# Side-chain swaps in an antibody Fv against a virion structural protein

Target, a virion structural protein: MILRQLGSNQTELSLNNGNSIFFSYETPVAGFDAEDGFFKTETYYSKTTSRHINQYFKHVDENDINVVPDEYIVALVNHDVK

Starting Fv, with heavy (HC) and light (LC) chains each numbered sequentially: VH: QVQLQESGPGLVKPSETLSLTCTVSGFTDGFYFYHWVRQAPGKGLEWLGVIFGGDITRYNTPFTSRLTISVDTSKNQFSLKLSSVTAADTAVYYCARSRVSAMFHWGQGTLVTVSS VL: EIVLTQSPDFQSVTPKEKVTITCRASQSVNRQLHWYQQKPDQSPKLLIKHASTLQSGIPSRFSGSGSGTDFTLTINSLEAEDAATYYCQQSYRVPWTFGQGTKLEIK

The predicted pose of the binder on its target:
Amino acid sequence: MILRQLGSNQTELSLNNGNSIFFSYETPVAGFDAEDGFFKTETYYSKTTSRHINQYFKHVDENDINVVPDEYIVALVNHDVK
Amino acid sequence: QVQLQESGPGLVKPSETLSLTCTVSGFTDGFYFYHWVRQAPGKGLEWLGVIFGGDITRYNTPFTSRLTISVDTSKNQFSLKLSSVTAADTAVYYCARSRVSAMFHWGQGTLVTVSS
Amino acid sequence: EIVLTQSPDFQSVTPKEKVTITCRASQSVNRQLHWYQQKPDQSPKLLIKHASTLQSGIPSRFSGSGSGTDFTLTINSLEAEDAATYYCQQSYRVPWTFGQGTKLEIK
């Protein structure tokens, strides 16, 4: 388990199973699922959170990013972090 | 290896409620998404809905008034209830599970016939 | 609702031939497009997820490509056991939807 601060209020948690979870402040909003690829929330939180997500994916093709409901991101966090 | 098994009555009368249960070996509460998919005889696959975490549900639009999906974690089961059935609801019903995307574990399917 | 349209609906094919099945989405699904194989009287089986990722245990003659709205499933050298109905399915937006299916038969 590796915790990386990518910027102010921008944190990535990398797990041994190959999953990564990106947090804007304390909210999990994006990541990488080793089975299912890159993902981001469908939910708008704020202009700042949108900027954090865009920065996180600045080198990723938009077509490779799955847009998912928050419930799926919460499910990933609850399983992989607990 | 994970196994999903559908169970329930194979025959249901019109206007009644179709009720099915899926038993999951290796059920993991709060991790997988559990789906119902059906297939009318000679027809394609139709996604009915999904449940996560016991109470988070999403239903396909035509079914929002008739479909209930629920979980009983103590029995490693999730269930489908489809009310006010007609002959158009005759189908093989599959339970399946997924992570965020594709359904990679499927039950064997059970035929439910709606007939007088 | 995102509609997936497969082509062809039906194809009769000779063993060893290359087979191509297409799936077109009514709006972009990025790469959240998956392919299933269903043999008579069997449950669907996941072949390819995210347009191109071949699942463990699936023969390498199967491949997938595409993104956005246009997707292709390819069987490079058809075998007799590949006779089945093939479905595309999107997980980009609820409700999840399937294509109408493509039935392959052996000549």
């Amino acid at each position: 388990m590796i915790l990386r601060q990518l910027g102010s209020n921008q944190t990535e948690l990398s797990l041994n199973n190959g999953n990564s979870i990106f947090f804007s402040y304390e909210t999990p909003v994006a990541g990488f699922d080793a089975e299912d690829g890159f993902f981001k929330t469908e939910t708008y939180y704020s202009k700042t959170t949108s900027r954090h997500i865009n920065q996180y994916f600045k080198h990723v093709d938009e077509n490779d990013i799955n847009v998912v409901p928050d419930e799926y991101i919460v499910a990933l966090v609850n399983h992989d972090v607990k | 290896q994970v196994q999903l098994q559908e169970s329930g009555p194979g025959l249901v009368k019109p206007s009644e409620t179709l009720s099915l249960t899926c038993t999951v070996s290796g059920f993991t509460d709060g991790f997988y998404f559990y789906h119902w998919v059906r297939q009318a005889p000679g027809k394609g696959l139709e996604w009915l809905g999904v449940i996560f975490g016991g109470d988070i549900t999403r239903y396909n639009t035509p079914f929002t008034s008739r479909l209930t999906i629920s979980v009983d974690t103590s029995k490693n089961q999730f269930s489908l209830k489809l009310s006010s059935v007609t002959a158009a609801d005759t189908a093989v019903y599959y339970c399946a599970r997924s992570r965020v995307s594709a359904m990679f574990h499927w039950g064997q399917g059970t035929l439910v016939t709606v007939s007088s | 609702e995102i509609v997936l349209t497969q082509s062809p609906d039906f194809q009769s094919v000779t063993p060893k031939e290359k087979v191509t099945i297409t799936c077109r989405a009514s709006q972009s699904v990025n790469r959240q497009l998956h392919w299933y194989q269903q043999k008579p009287d069997q449950s669907p089986k996941l072949l390819i997820k995210h347009a191109s990722t071949l699942q463990s245990g699936i023969p390498s003659r199967f491949s997938g490509s595409g993104s956005g709205t246009d997707f292709t499933l390819t069987i490079n050298s058809l075998e007799a056991e590949d006779a089945a109905t093939y479905y595309c399915q999107q997980s980009y937006r609820v409700p999840w939807t399937f294509g109408q299916g493509t039935k392959l038969e052996i000549k």

Every structure and binding outcome here is a prediction from modelled complexes, and none is a measurement.

## CDR-H3 and the surrounding loops

Variant 1. Given HC p.Val100Leu / LC p.Arg31Asn, the model expects weaker binding than for the starting design. HC Val100, in CDR-H3, sits against target Asp36, Val68 and Tyr72, with a backbone hydrogen bond to Asp36. LC Arg31, in CDR-L1, forms a salt bridge with target Asp64 and a backbone-to-backbone hydrogen bond with Asn63.

The variant cannot be placed reliably on the target, so its contacts are unknown. Leucine's different branching or the lost positive charge could be responsible. The starting design remains the current lead.

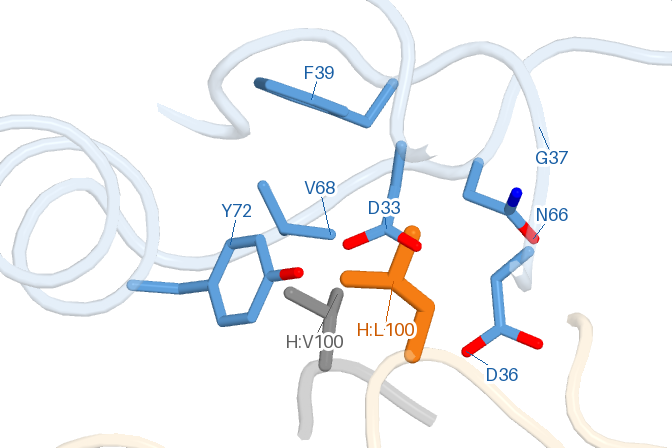
HC p.Val100Leu near target Asp36, Val68 and Tyr72, with the old side chain gray, the new one orange and target residues blue. These views use one predicted model apiece and draw its polar contacts as dashes; the text counts only contacts that most of the models share.

Variant 2. Bearing HC p.Val100Tyr / HC p.Ser101Lys, the binder is predicted to bind less strongly. In the current lead, HC Ser101 hydrogen-bonds to target Asp36 through backbone and side chain, right beside HC Val100. No dependable arrangement emerges after the swaps. Enlarging these neighbours may crowd a loop that lies close against the target.

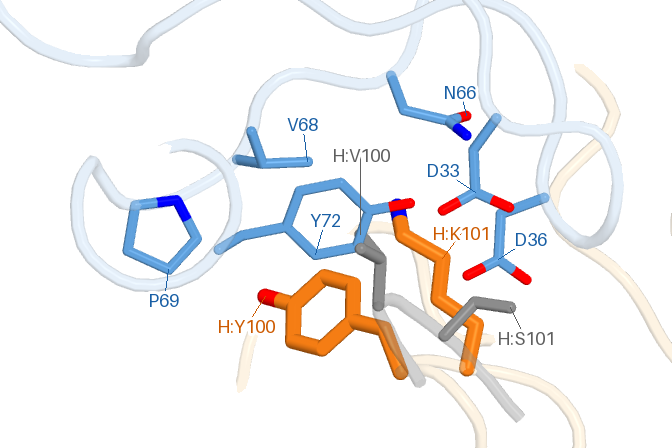
HC p.Val100Tyr / HC p.Ser101Lys with target Asp33, Asp36, Asn66 and Tyr72.

Variant 3. I'd call HC p.Ser101Arg a predicted loser for binding. Arginine could in principle pair with target Asp36, but the swap removes the hydroxyl that bonds to that residue, and the modelled complex becomes uncertain. I infer that fit matters more here than complementary charge.

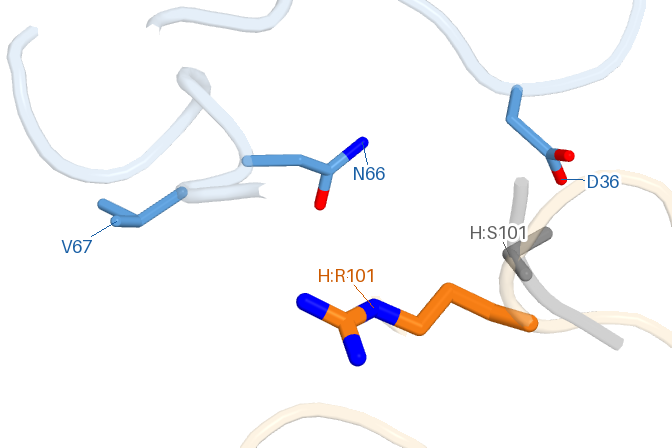
HC p.Ser101Arg with target Asp36, Asn66 and Val67.

Variant 4. HC p.Phe33Trp / HC p.Val50Met / HC p.Ser101His likely makes the Fv a looser binder than the current lead, according to the model. Beforehand, HC Phe33 in CDR-H1 rests on target Tyr72, HC Val50 in CDR-H2 has no persistent target contact, and HC Ser101 bonds to target Asp36. Every replacement is larger, so crowding is plausible, but without a trustworthy structure I cannot single one out.

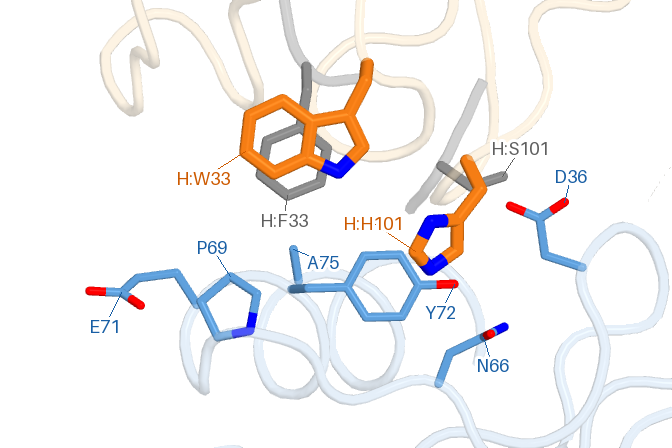
HC p.Ser101His / HC p.Phe33Trp with target Asp36, Asn66, Glu71 and Tyr72.

Variant 5. HC p.Ser101Lys is likely a setback for predicted binding. The serine hydroxyl facing target Asp36 is gone, and the model again settles on no clear placement. Lysine and arginine each do worse as lone swaps, which suggests that a long cationic side chain does not suit this position.

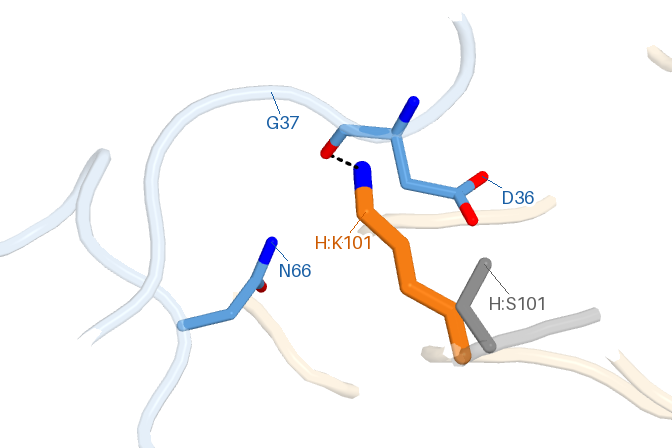
HC p.Ser101Lys with target Asp36, Gly37 and Asn66.

Variant 6. Once HC p.Gly30Phe / LC p.Arg31Tyr is made, the predicted interaction is undermined. HC Gly30, in CDR-H1, only grazes target Ala75 in the current lead, while LC Arg31 pairs with target Asp64. The new contacts are too uncertain to read. Tyrosine cannot supply that salt bridge, and phenylalanine may strain a loop shaped around glycine. The starting design is still the current lead.

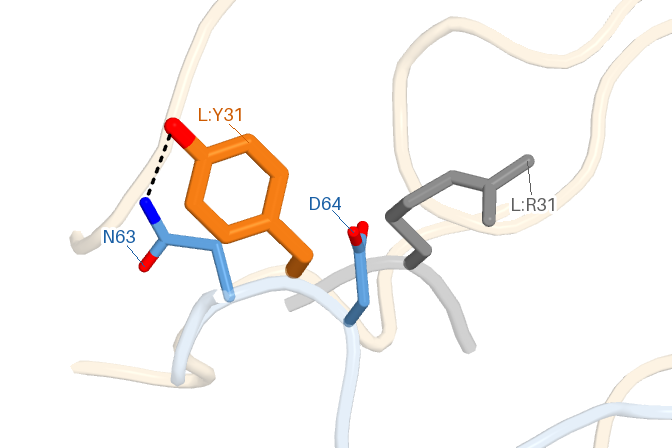
LC p.Arg31Tyr with target Asn63 and Asp64.

Variant 7. Given HC p.Phe104Arg, the model expects improved binding. The CDR-H3 phenylalanine merely brushes target Glu35, and the arginine holds no consistent target contact, so direct contacts do not explain the gain. Elsewhere, HC Phe52 now meets target Tyr72 and HC Arg99 meets target Glu35. Positive charge near this acidic loop may help, or CDR-H3 may settle differently. This variant becomes the current lead.

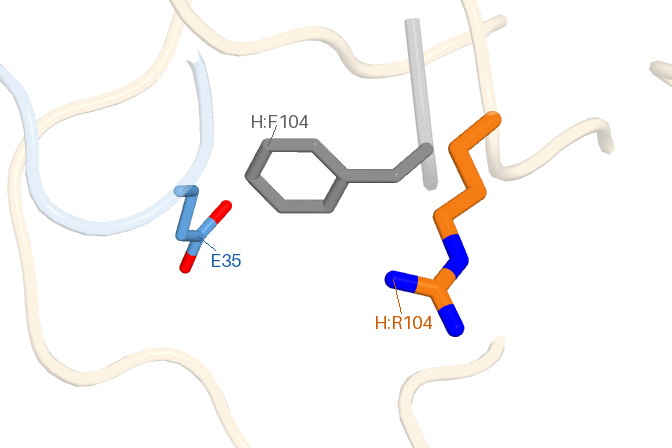
HC p.Phe104Arg with target Glu35.

## The target helix and the light-chain contacts

Variant 8. Bearing HC p.Arg58Phe / LC p.Val94Tyr, the binder is predicted to bind far more strongly. In CDR-H2, HC Arg58's salt bridge to target Glu71 gives way to a phenyl ring lying against Pro69 and Glu71. In CDR-L3, LC Val94 has no lasting target contact, whereas tyrosine reaches target Pro69.

HC Phe52 also gains target Ala75, HC Val100 trades target Val68 for Asp33, and HC Arg104 now forms a salt bridge with target Glu35. Aromatic rings stack well on proline, which plausibly outweighs the lost ion pair, though neither swap is tested alone. Both are carried into the new current lead.

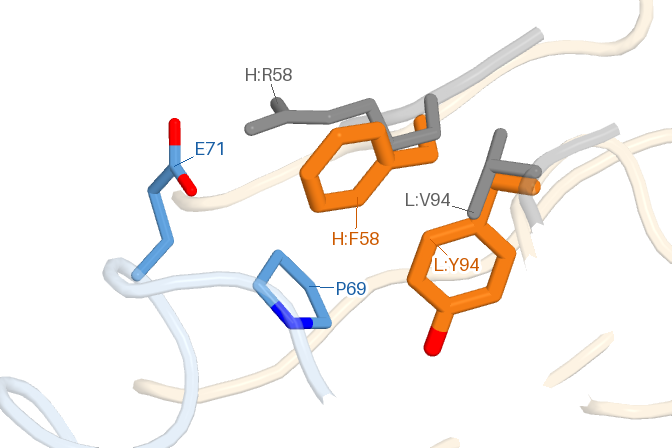
HC p.Arg58Phe / LC p.Val94Tyr with target Pro69 and Glu71.

Variant 9. I'd call HC p.Phe31Tyr / LC p.Asn30Ser / LC p.Gln32Met a loser for modelled binding. HC Phe31, in CDR-H1, lies against Tyr72, Ala75, Leu76 and His79 of the target helix. Tyrosine adds a hydrogen bond to target Asn19 but gives up Tyr72 and Ala75.

In CDR-L1, LC Ser30 keeps the asparagine's contact with target Asn63. LC Met32 touches target Asp64, Ile65 and Asn66 but lacks glutamine's hydrogen bond to the Val67 backbone. LC His50 also loses its bond to target Asn66, and LC Tyr92 leaves target Val67. New contacts from HC Arg99 to target Tyr72 and from LC Arg31 to target Asp64 apparently do not compensate. The swaps are dropped.

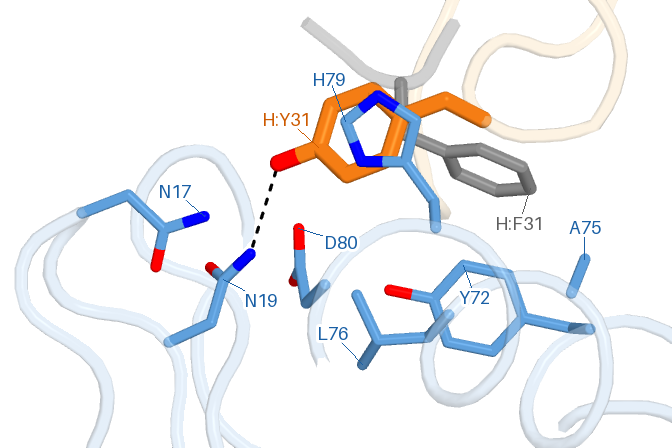
HC p.Phe31Tyr with target Asn19, Tyr72, Ala75, Leu76 and His79.

Variant 10. LC p.Gln32Val / LC p.His50Asp is expected to make the Fv a far looser binder than the current lead. LC Gln32 bonds to the target Val67 backbone, while LC His50, in CDR-L2, touches target Asp36 and bonds to Asn66. The variant has no reliable binding geometry. Valine cannot make glutamine's side-chain bond, and aspartate would put negative charge beside target Asp36, so either could contribute.

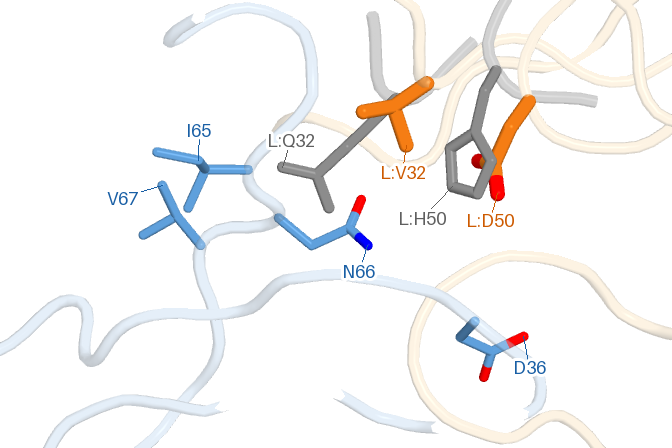
LC p.Gln32Val / LC p.His50Asp with target Asp36, Asn66 and Val67.

Variant 11. HC p.Phe52His / LC p.Lys49Tyr is likely a large setback for computed binding. HC Phe52, in CDR-H2, covers target Glu71, Tyr72 and Ala75. LC Lys49, although a framework residue, forms a salt bridge with target Asp36 and bonds to the Glu35 backbone. The model cannot position the variant with confidence. A more polar ring on the helix and a lost charge at the acidic loop are both possible causes.

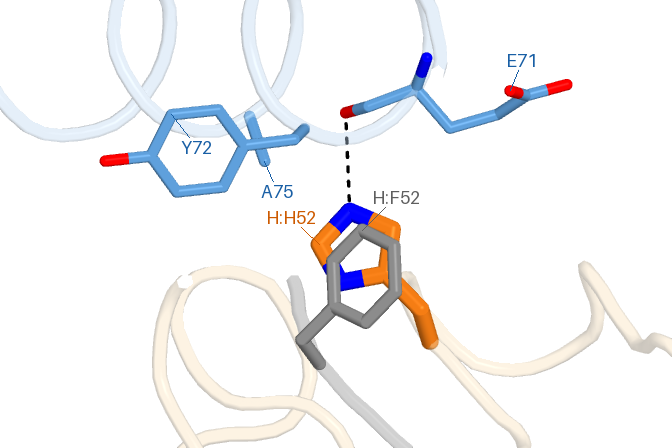
HC p.Phe52His with target Glu71, Tyr72 and Ala75.

Variant 12. Once HC p.Phe31Tyr is made on its own, the predicted interaction is severely undermined. Tyrosine again bonds to target Asn19 and keeps His79, but loses phenylalanine's contacts with Tyr72, Ala75 and Leu76. Accommodating the hydroxyl seems to draw the ring off a hydrophobic patch worth more than the new bond. The drop is larger than in variant 9, where target Leu76 stays covered, so the accompanying LC swaps may soften it there. Variant 8 remains the current lead.

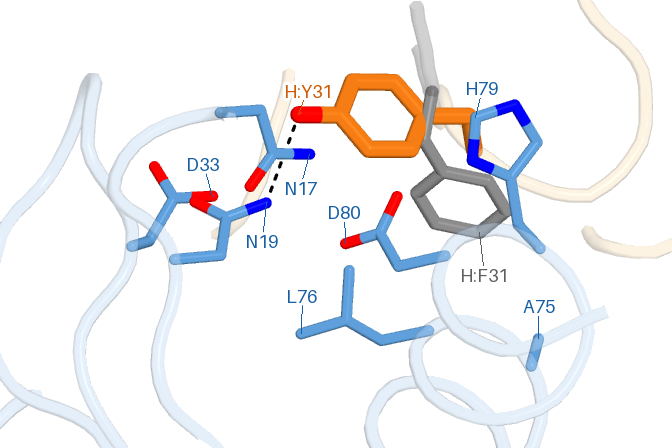
HC p.Phe31Tyr with target Asn19, Ala75, Leu76 and His79.

## Around target Tyr72

Variant 13. Given HC p.Phe33Leu / HC p.Val100Ile / HC p.Arg104Lys, the model expects improved binding. HC Leu33 rests on target Tyr72, as phenylalanine does. HC Ile100 retains valine's contacts with target Asp33, Asp36, Asn66 and Tyr72, including the backbone bond, and also reaches Phe39. HC Lys104 only skims target Glu35, without arginine's salt bridge.

Isoleucine extends valine while keeping its beta branch, unlike the leucine and tyrosine tried earlier. That is an attractive explanation, but no variant isolates it. All three swaps enter the current lead.

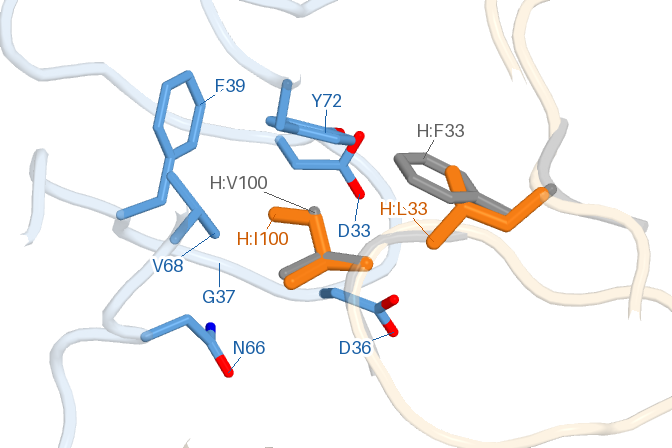
HC p.Val100Ile / HC p.Phe33Leu with target Asp33, Asp36, Phe39, Asn66 and Tyr72.

Variant 14. Bearing HC p.Leu33Ala, the binder is predicted to bind with about the same strength. Alanine loses leucine's contact with target Tyr72 and finds no stable substitute. That contact seems dispensable, perhaps because HC Phe31, Phe52 and Ile100 already surround the tyrosine. The current lead keeps leucine.

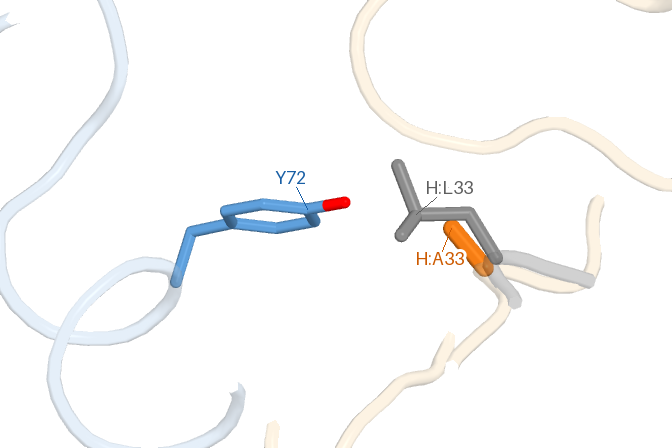
HC p.Leu33Ala with target Tyr72.

## CDR-L1 and CDR-H2

Variant 15. I'd call HC p.Ile56Val / LC p.Asn30Asp / LC p.Arg31Tyr a predicted loser for binding. HC Val56, in CDR-H2, keeps isoleucine's contact with target Glu71. LC Asp30 leaves target Asn63 and scarcely reaches Val67. LC Tyr31 still touches target Asn63 but lacks arginine's backbone bond to it and the salt bridges to Asp61 and Asp64.

HC Phe58 gains contact with target Glu71, and LC Arg93 pairs with target Glu42. Even so, making CDR-L1 more negative beside an acidic patch probably costs more. The swaps are not kept.

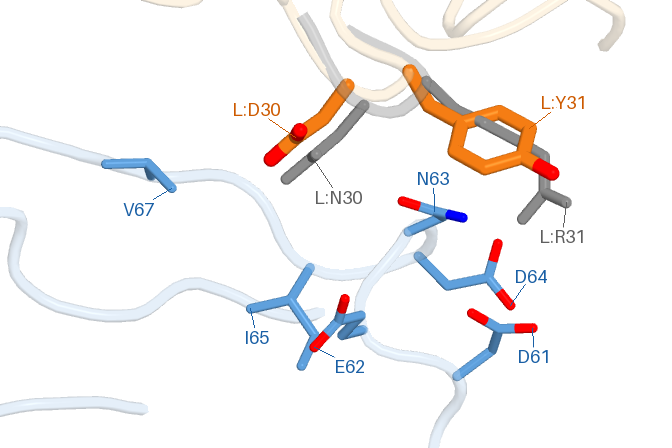
LC p.Arg31Tyr / LC p.Asn30Asp with target Asp61, Asn63, Asp64 and Val67.

## The whole interface

The best design overall is variant 13, with a confidently modelled interface and predicted binding far better than the start. It carries HC p.Phe33Leu / HC p.Arg58Phe / HC p.Val100Ile / HC p.Phe104Lys / LC p.Val94Tyr.

Final sequence: VH: QVQLQESGPGLVKPSETLSLTCTVSGFTDGFYLYHWVRQAPGKGLEWLGVIFGGDITFYNTPFTSRLTISVDTSKNQFSLKLSSVTAADTAVYYCARSRISAMKHWGQGTLVTVSS VL: EIVLTQSPDFQSVTPKEKVTITCRASQSVNRQLHWYQQKPDQSPKLLIKHASTLQSGIPSRFSGSGSGTDFTLTINSLEAEDAATYYCQQSYRYPWTFGQGTKLEIK

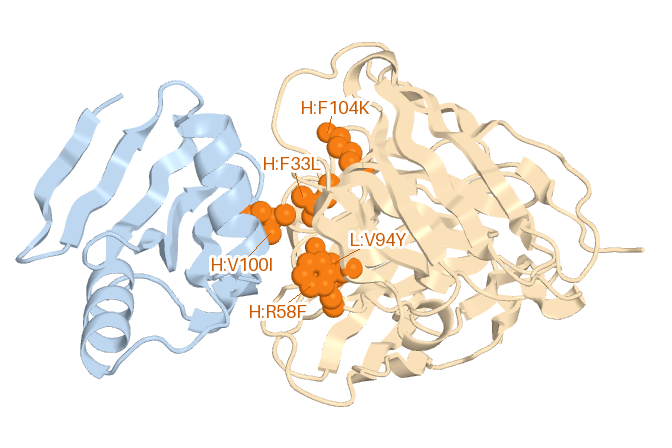
The final complex, with the target pale blue, the binder pale orange and side chains that differ from the start as orange spheres.

Along the target helix, the predictions favor nonpolar rings at HC Phe31 and Phe52, with aromatic HC Phe58 and LC Tyr94 together on nearby target Pro69. In CDR-H3 they favor a beta-branched hydrophobic residue at HC position 100, small serine at 101, and a basic residue over phenylalanine at 104. HC position 33 tolerates leucine or alanine.

For the acidic patches, the favored designs keep LC Arg31 beside target Asp61 and Asp64, LC Lys49 beside target Asp36, and HC Arg99 beside target Asp33 and Glu35. LC Gln32 and His50 supply hydrogen bonds to the target's Asn66–Val67 strand.

The predictions argue most directly against tyrosine at HC position 31 and long basic side chains at HC position 101. Combined swaps also caution against stripping the light chain's positive charges or hydrogen-bonding groups, or adding aspartate opposite this acidic surface.